# Substitutions in an antibody Fv against a DUF6036 domain-containing protein

The starting design is an antibody Fv that sits against helical segments and an adjoining loop of its target, a DUF6036 domain-containing protein from the Terrabacteria group. All structures and changes in binding described here are computed, not measured.

Target sequence: MDKTPLFAELNDNLANENITLEIICAGGFVLEYYNLRGTQDVDAFYTENEKIRNIIQQVGEKYNANEPDELWLNNSVANMNRIPPRKICTPVFQFSHLTVLMPPLDYILGMKLESGRERDKHDSAEIIRRLKLIRGYRPKSV

Starting design: VH: QVQLVQSGAEVKKPGASVKVSCKAFGYDLTRVNIHWVRQAPGQGLEWVGWINLGSGYIRYAQKFQGRVTMTRDTSISTAYMELSRLRSDDTAVYYCARLGSKFTTGLDSWGQGTMVTVSS VL: DIQMTQSPSSVSASVGDRVTIACQASQYVNTLLNWYQQRPGKAPQLLIYAADKLQSGVPSRFSGSGSGTDFTLTINSLQPEDFATYYCQQGYGSSYTFGGGTKLEIK

A model of the two together, with the target as the first chain:
């Protein structure tokens, strides 16, 4: 499903509180952006505080987008020590108070190959297949 | 897929309260976002508020703040709307409606409506 | 609250005609604009969501367009069952609001 309305409303609520937020997408949402698979949430790198968390929650409740144990936008699996450099990311949305950045697939592949999770192994295989279709890519491990 | 069934018609006097129920039937009842919308005779649609059946989060239209209470009973998959200090201009059909699938704002399933008549 | 202005308030048309109904928001609503059909004595039914997306089971002669503040519902080749009242509704703001309605009557 298109998540653009949630990001737009998140921006408006951030603007109402005079808060700026930059997120760098991660996990399954990166795969959704590149048309590899869909996801039910947006994993991202960002610094959260109580006010930002409350805004994210309110946006999600309106759209029935939150899960019992997880907000629609979350940083629960993001390793802040592995944050992608901003300069390699592509802006997907540039609102007044919200910026959404997308890392390249090969960066996400590196993160998933470090993981031992079964989903990440499957995702890595799909990423490698896609990168071989994009002219010029040669991953080190494949 | 989700079906909504409402309680029967009510006749009330000014100053009283009314509580309308909306029972959800269907396959996926765990994350039902229920809206309440009313329609006075011969008039348009007016939003009253919403409740998330699973989480209990609520929002009320400003016009109804202080007079409306929305509740739910998850054990019987039922949402309730109570309107207090009734006036003759609260006479309307009260609908419950479900927010569609995740990430939408359209109300894709509607109850049959409950006529509430307020007369002295 | 965001006010929704529908025009016209009523329209008279014949089977086979093309009808266009306009809806204007007092403030920006992105594409979070929905259209409903209501037949006399019945609950409203969702036709169009997110400005231009057709609800499952709705005939393709219905279409929606617009973004921001100006939206249009178009019915191509009217059928007898299309004579009803149509409402727009914004879902962007903290309060959901409906337009005043457009009654589509047989000529």
């Amino acid at each position: 499903m298109d998540k653009t309305p949630l990001f737009a409303e998140l921006n408006d609520n951030l603007a109402n509180e005079n808060i700026t937020l930059e997120i760098i997408c991660a996990g399954g949402f990166v795969l959704e952006y590149y048309n590899l698979r869909g996801t039910q949430d947006v994993d991202a790198f960002y610094t959260e505080n109580e006010k930002i968390r409350n805004i994210i929650q309110q946006v999600g409740e309106k759209y029935n987008a939150n899960e019992p144990d997880e907000l629609w936008l979350n940083n629960s699996v993001a390793n802040m020590n592995r944050i992608p450099p901003r300069k390699i990311c592509t802006p997907v949305f540039q609102f007044s108070h919200l910026t959404v950045l997308m890392p390249p697939l090969d960066y996400i592949l590196g993160m998933k190959l470090e993981s031992g999770r079964e989903r990440d192994k499957h995702d890595s295989a799909e990423i490698i297949r896609r990168l071989k279709l994009i002219r010029g890519y040669r991953p080190k491990s494949v | 897929q989700v079906q909504l069934v409402q309680s029967g018609a009510e006749v009330k006097k000014p100053g009283a309260s009314v509580k309308v129920s909306c029972k959800a039937f269907g396959y996926d009842l765990t994350r039902v976002n229920i809206h309440w919308v009313r329609q006075a005779p011969g008039q348009g649609l007016e939003w009253v508020g919403w409740i998330n059946l699973g989480s209990g989060y609520i929002r009320y239209a400003q016009k109804f703040q202080g007079r409306v209470t929305m509740t739910r009973d998850t054990s019987i998959s039922t949402a309730y709307m109570e309107l207090s200090r009734l006036r003759s201009d609260d006479t309307a059909v009260y609908y419950c409606a479900r927010l569609g699938s995740k990430f939408t704002t359209g109300l894709d399933s509607w109850g049959q409506g409950t006529m509430v008549t307020v007369s002295s | 609250d965001i006010q929704m202005t529908q025009s016209p308030s009523s329209v008279s048309a014949s089977v086979g005609d093309r009808v266009t109904i306009a809806c204007q928001a007092s403030q920006y609503v992105n594409t979070l604009l929905n259209w409903y059909q209501q037949r006399p004595g019945k609950a409203p039914q969702l036709l169009i969501y997110a400005a231009d997306k057709l609800q499952s089971g709705v005939p393709s002669r219905f279409s929606g367009s617009g973004s921001g503040t100006d939206f249009t519902l178009t019915i191509n080749s009217l059928q007898p069952e299309d004579f009803a009242t149509y409402y727009c509704q914004q879902g962007y703001g903290s309060s959901y609001t409906f337009g005043g309605g457009t009654k589509l009557e047989i000529k």

Binder residues are labelled HC (heavy chain) or LC (light chain), and unlabelled residues belong to the target. Numbering is sequential along each chain.

The interface centres on target Glu61 to Asn64, where a helix runs into a loop. HC Asn33, HC Trp50, HC Ser55 and HC Tyr57 surround Glu61, while the backbone of the third LC loop hydrogen-bonds to Lys62. The third HC loop covers Tyr63 and Asn64, and HC Lys102 forms a salt bridge with Glu67.

## 1. HC Phe103Leu and LC Gly91Tyr

HC Phe103 lies against Met1, Lys3, Leu6 and Ala65 and shares a backbone hydrogen bond with Tyr63. The LC Gly91 backbone bonds to Lys62. Together, the substitutions are predicted to destabilize the complex, so the starting design stays. The variant cannot be placed reliably, and either the missing ring or the added bulk could be responsible.

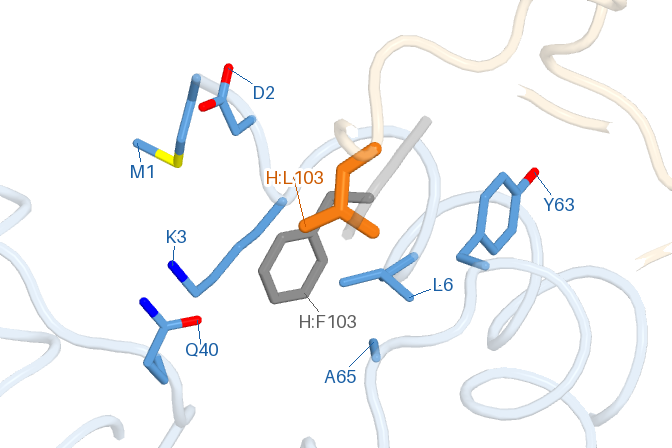
HC Phe103Leu, with the old side chain gray, the new one orange and target residues, including Lys3, Leu6 and Tyr63, blue. Throughout, dashed lines are the polar contacts of just the one model drawn; only those that persist from model to model count as bonds in the text.

## 2. LC Tyr92Gln

LC Tyr92 bonds to Lys62 through its backbone. Glutamine underperforms the starting design in silico and is dropped. Its modelled position is too uncertain to explain the loss.

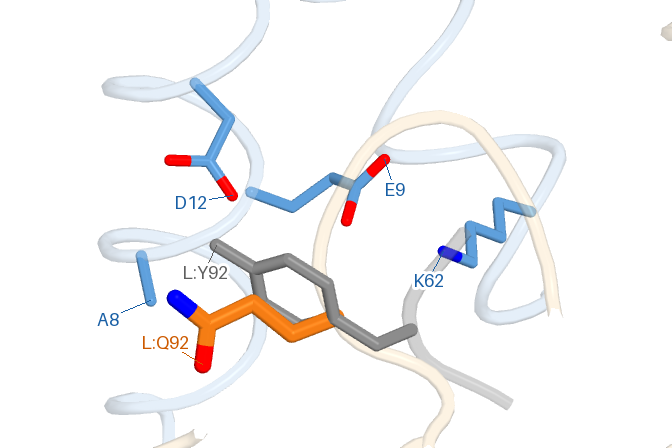
LC Tyr92Gln with target Ala8, Glu9, Asp12 and Lys62.

## 3. HC Asn33Gln

HC Asn33, in the first HC loop, bonds to the Glu61 backbone and rests against Asn64. Lengthening it gives a large predicted gain, making this the best design so far. HC Gln33 bonds to the backbones of both Glu61 and Lys62, and HC Asn52 gains a bond to the Glu61 backbone. The extra methylene probably lets the amide reach exposed carbonyls at the helix end.

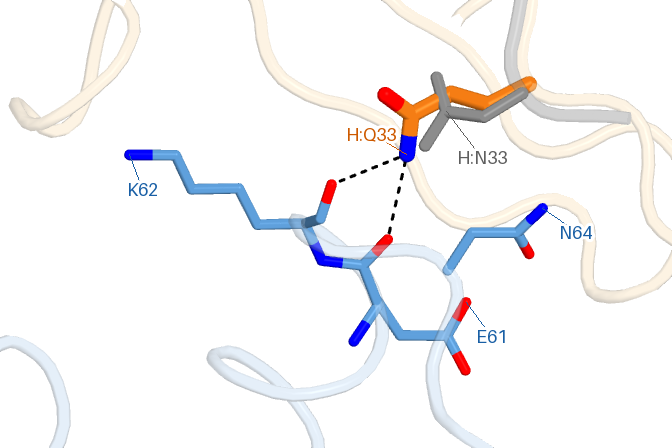
HC Asn33Gln with target Glu61, Lys62 and Asn64.

## 4. HC Gln33Tyr

Tyrosine replaces the amide bridging the Glu61 and Lys62 backbones. The modelled interaction gets much weaker, and glutamine stays. The ring only grazes Glu61 and Asn64, while HC Trp50 and HC Asn52 lose their hold on Glu61. A rigid ring seems to disturb this compact polar network.

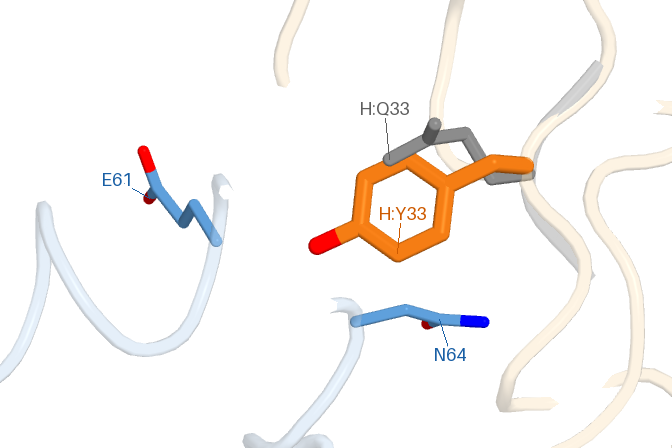
HC Gln33Tyr near target Glu61 and Asn64, with the old binder superimposed on the new pose.

## 5. LC Asn30Tyr

LC Asn30, in the first LC loop, scarcely reaches Thr4 and Pro5. The variant ranks better and becomes the best design so far. Tyrosine lies across Thr4, Pro5 and Ala8, while LC Tyr92 trades its Lys62 bond for bonds to the Ala8 and Glu9 backbones. A broad ring plausibly suits the small side chains on this face of the target's N-terminal helix.

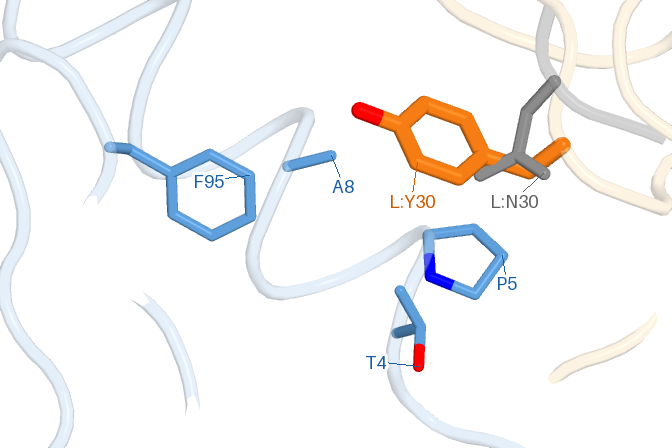
LC Asn30Tyr with target Thr4, Pro5, Ala8 and Phe95.

## 6. HC Ser101Lys

HC Ser101, in the third HC loop, has only marginal contact with Tyr63 and Asn64. The ranking is essentially unchanged, and the variant is not kept. Lysine merely brushes Tyr63, apparently finding no partner for its charge. Neighbouring HC Lys102 gains bonds to the Gln40 and Ala65 backbones without evident benefit.

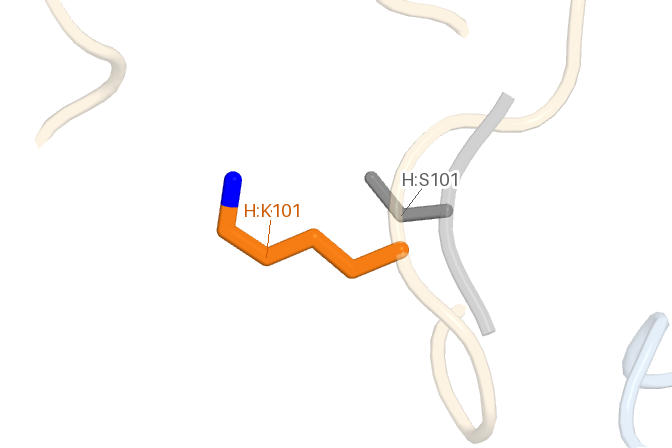
HC Ser101Lys, with no target residue near enough to draw.

## 7. HC Ser101Lys and LC Leu32Val

The same lysine substitution beside Tyr63 and Asn64 is paired with shortening LC Leu32, which contacts Pro5 and Tyr63. This pair is predicted to stabilize the complex, and both substitutions carry forward.

LC Val32 touches only Pro5, which LC Tyr30 releases, and HC Lys101 remains peripheral. HC Leu99 settles against Asn64 and HC Lys102 bonds to the Gln40 backbone, but both also happen in variant 6, so they do not explain the gain. Since lysine alone is neutral, valine probably makes the difference, by itself or in combination.

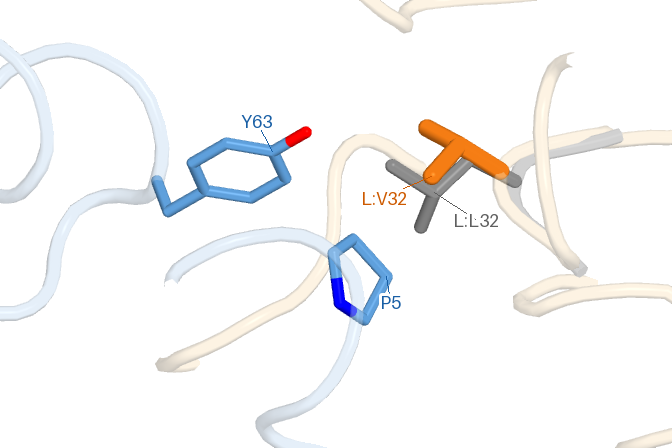
LC Leu32Val with target Pro5 and Tyr63.

## 8. HC Leu99Asp

HC Leu99, in the third HC loop, rests on Asn64 and bonds to it through its own backbone. Aspartate ranks about level, so leucine stays. The backbone bond survives while the packing disappears, and nearby hydrogen bonds rearrange. A hydrophobic side chain therefore appears dispensable here.

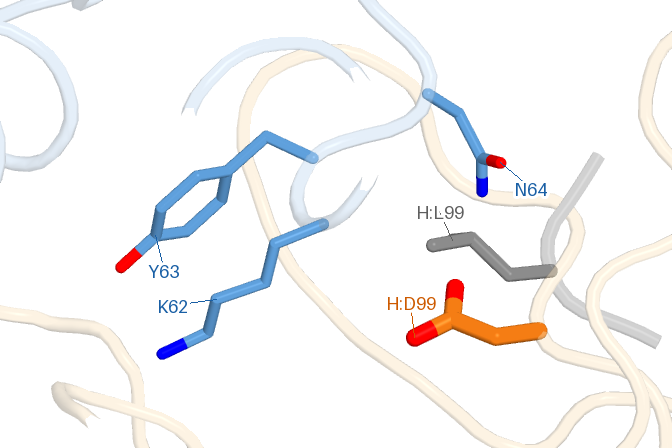
HC Leu99Asp with target Lys62, Tyr63 and Asn64.

## 9. HC Thr104Trp and LC Gly93Trp

HC Thr104 skims Tyr63, and the LC Gly93 backbone bonds to Glu9 and Lys62. The two tryptophans bring a large predicted loss and are discarded. HC Trp104 makes extensive contact with the target's N-terminus and Tyr63, yet LC Trp93 loses the Glu9 bond, HC Leu99 leaves Asn64 and HC Lys102 loses its Gln40 bond. The bulk may displace both loops, although neither substitution can be blamed separately.

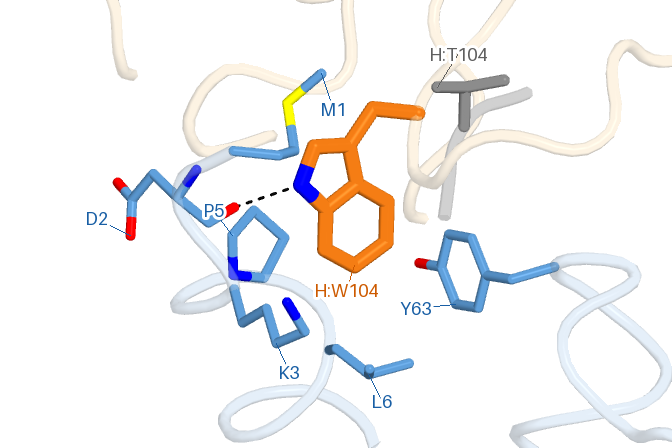
HC Thr104Trp with target Met1, Asp2, Lys3, Pro5, Leu6 and Tyr63.

## 10. HC Gln33Tyr

This substitution is now made in variant 7, where HC Gln33 still bonds to the Glu61 and Lys62 backbones. It ranks worse, and glutamine is retained. Tyrosine this time bonds to Glu61 and lies against Asn64, but it misses the Lys62 backbone, and HC Asn52 again loses the Glu61 backbone. Those particular bonds seem to matter more than added surface.

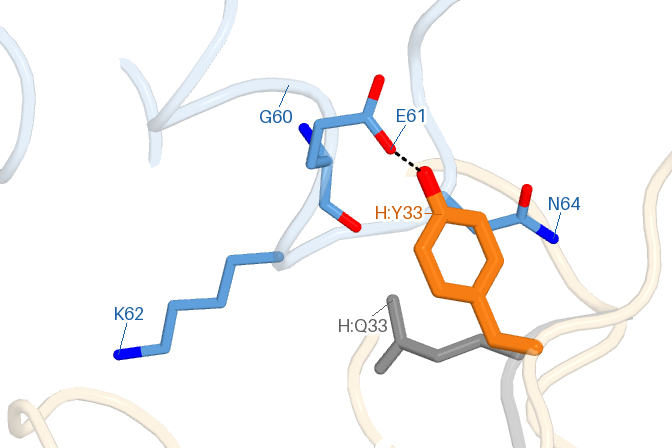
HC Gln33Tyr with target Gly60, Glu61, Lys62 and Asn64.

## 11. HC Arg59His

HC Arg59, in the second HC loop, has no lasting contact with the target. The modelled interaction stays about the same, and arginine remains. Histidine also fails to engage, which probably explains the indifference.

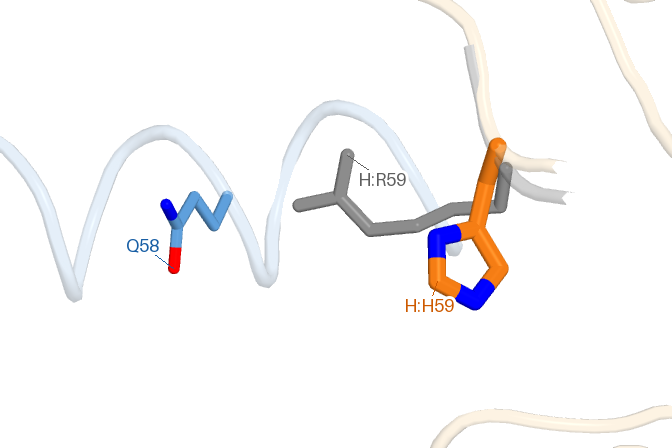
HC Arg59His with target Gln58.

## 12. LC Tyr30Arg

LC Tyr30 covers Thr4 and Ala8. Arginine underperforms in silico and is set aside. It holds only Ala8, and LC Tyr92 loses its bond to the Glu9 backbone. A flexible, charged chain likely covers this helix face less well than a ring.

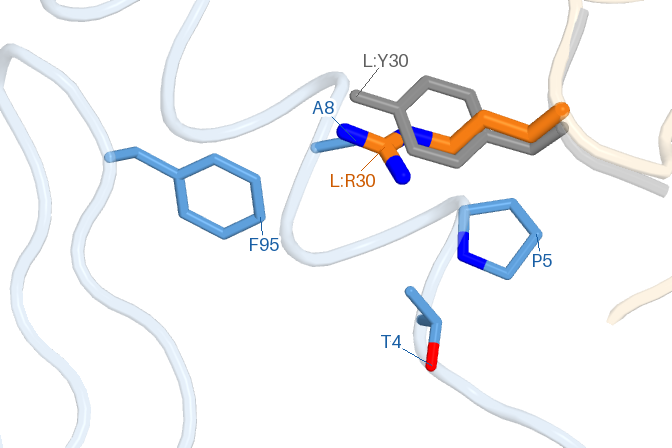
LC Tyr30Arg with target Thr4, Pro5, Ala8 and Phe95.

## 13. HC Leu99Arg

Arginine replaces the leucine that holds Asn64 by packing and a backbone bond. The result is a predicted loss, so leucine stays. Both contacts give way to glancing ones with Lys62, Tyr63 and Asn64. Because aspartate is tolerated without packing, the lost bond is the likelier cause.

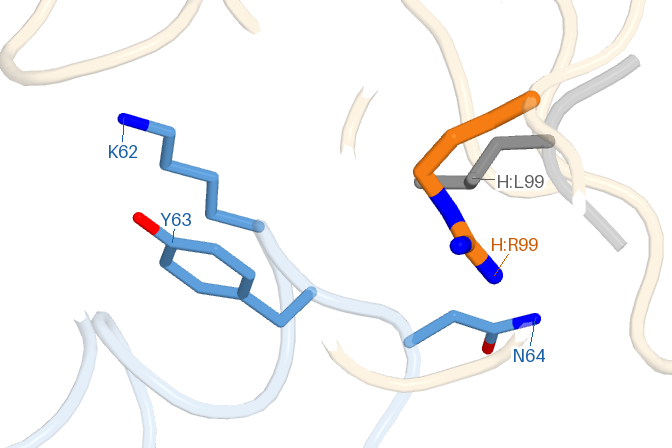
HC Leu99Arg with target Lys62, Tyr63 and Asn64.

## 14. HC Ile58Thr

HC Ile58, in the second HC loop, does not consistently touch the target. No appreciable change is predicted, and the variant is not adopted. Threonine likewise stays clear of the target, and a new contact between HC Tyr57 and target Gln58 apparently adds little.

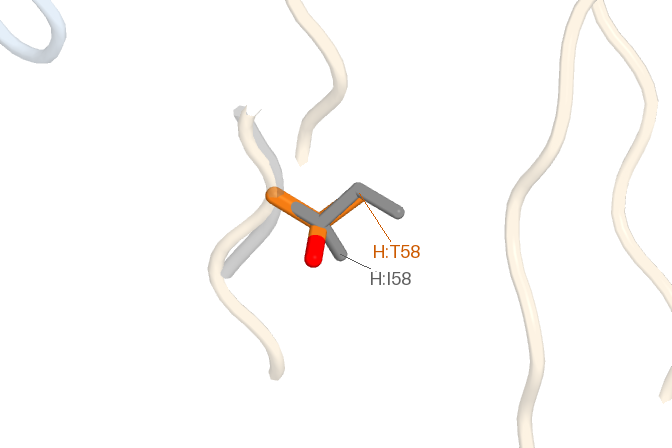
HC Ile58Thr, with no target residue close enough to show.

## 15. LC Lys53Ser

LC Lys53, in the second LC loop, lacks a stable target partner. Serine performs comparably in silico, leaving the best design so far unchanged. It finds no partner either, suggesting that this position contributes little.

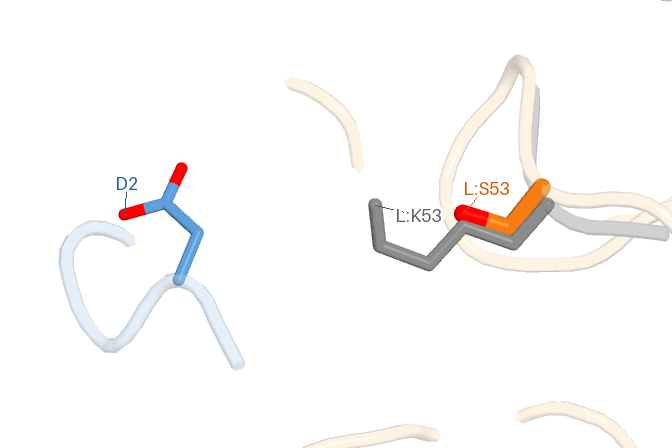
LC Lys53Ser with target Asp2.

## 16. HC Leu99His and LC Val32Leu

HC Leu99 engages Asn64, and LC Val32 rests on Pro5. With both replaced, the modelled interaction gets weaker, and neither substitution is kept. LC Leu32 regains Tyr63, but HC His99 loses the bond and packing to Asn64, and HC Lys102 loses its Gln40 bond. Variants 7 and 13 suggest that either change could contribute.

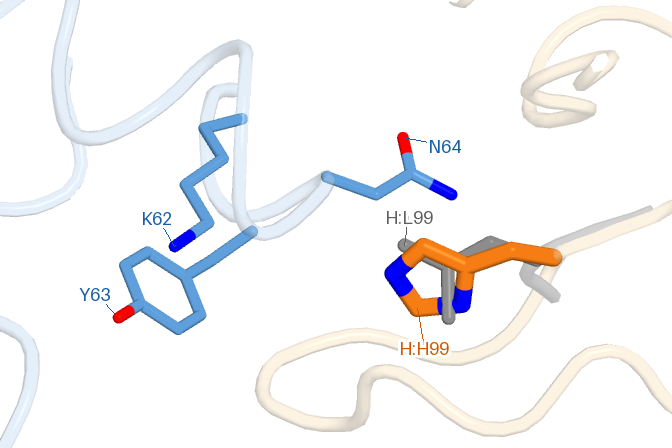
HC Leu99His with target Lys62, Tyr63 and Asn64.

## The resulting design and the target's preferences

Variant 7 is the best overall and ranks far better than the start, with a confidently predicted interface. It carries HC Asn33Gln, HC Ser101Lys, LC Asn30Tyr and LC Leu32Val.

Final design: VH: QVQLVQSGAEVKKPGASVKVSCKAFGYDLTRVQIHWVRQAPGQGLEWVGWINLGSGYIRYAQKFQGRVTMTRDTSISTAYMELSRLRSDDTAVYYCARLGKKFTTGLDSWGQGTMVTVSS VL: DIQMTQSPSSVSASVGDRVTIACQASQYVYTVLNWYQQRPGKAPQLLIYAADKLQSGVPSRFSGSGSGTDFTLTINSLQPEDFATYYCQQGYGSSYTFGGGTKLEIK

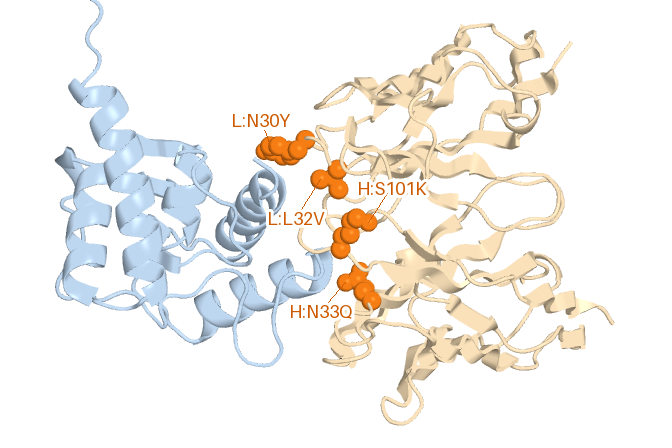
The whole final complex, with the target pale blue, the binder pale orange and side chains that differ from the start as orange spheres.

The predictions chiefly favor glutamine at HC 33, whose amide reaches the Glu61 and Lys62 backbones, supported by polar HC Asn52 and HC Ser55 and aromatic HC Trp50 and HC Tyr57. Against the N-terminal helix, they favor tyrosines at LC 30 and LC 92 and, at least alongside HC Lys101, a compact valine at LC 32. HC 99 accepts leucine or aspartate, both of which preserve its backbone bond to Asn64. The HC Lys102 salt bridge and HC Phe103 packing persist in the final model, though neither is tested alone.

The predictions disfavor tyrosine at HC 33 and arginine at HC 99 or LC 30. Large rings in place of LC Gly91 or LC Gly93 are suspect, but appear only in paired substitutions, while changes at positions without target contact achieve little. Overall, the models favor side chains that cover the helix face while leaving the backbone hydrogen bonds intact.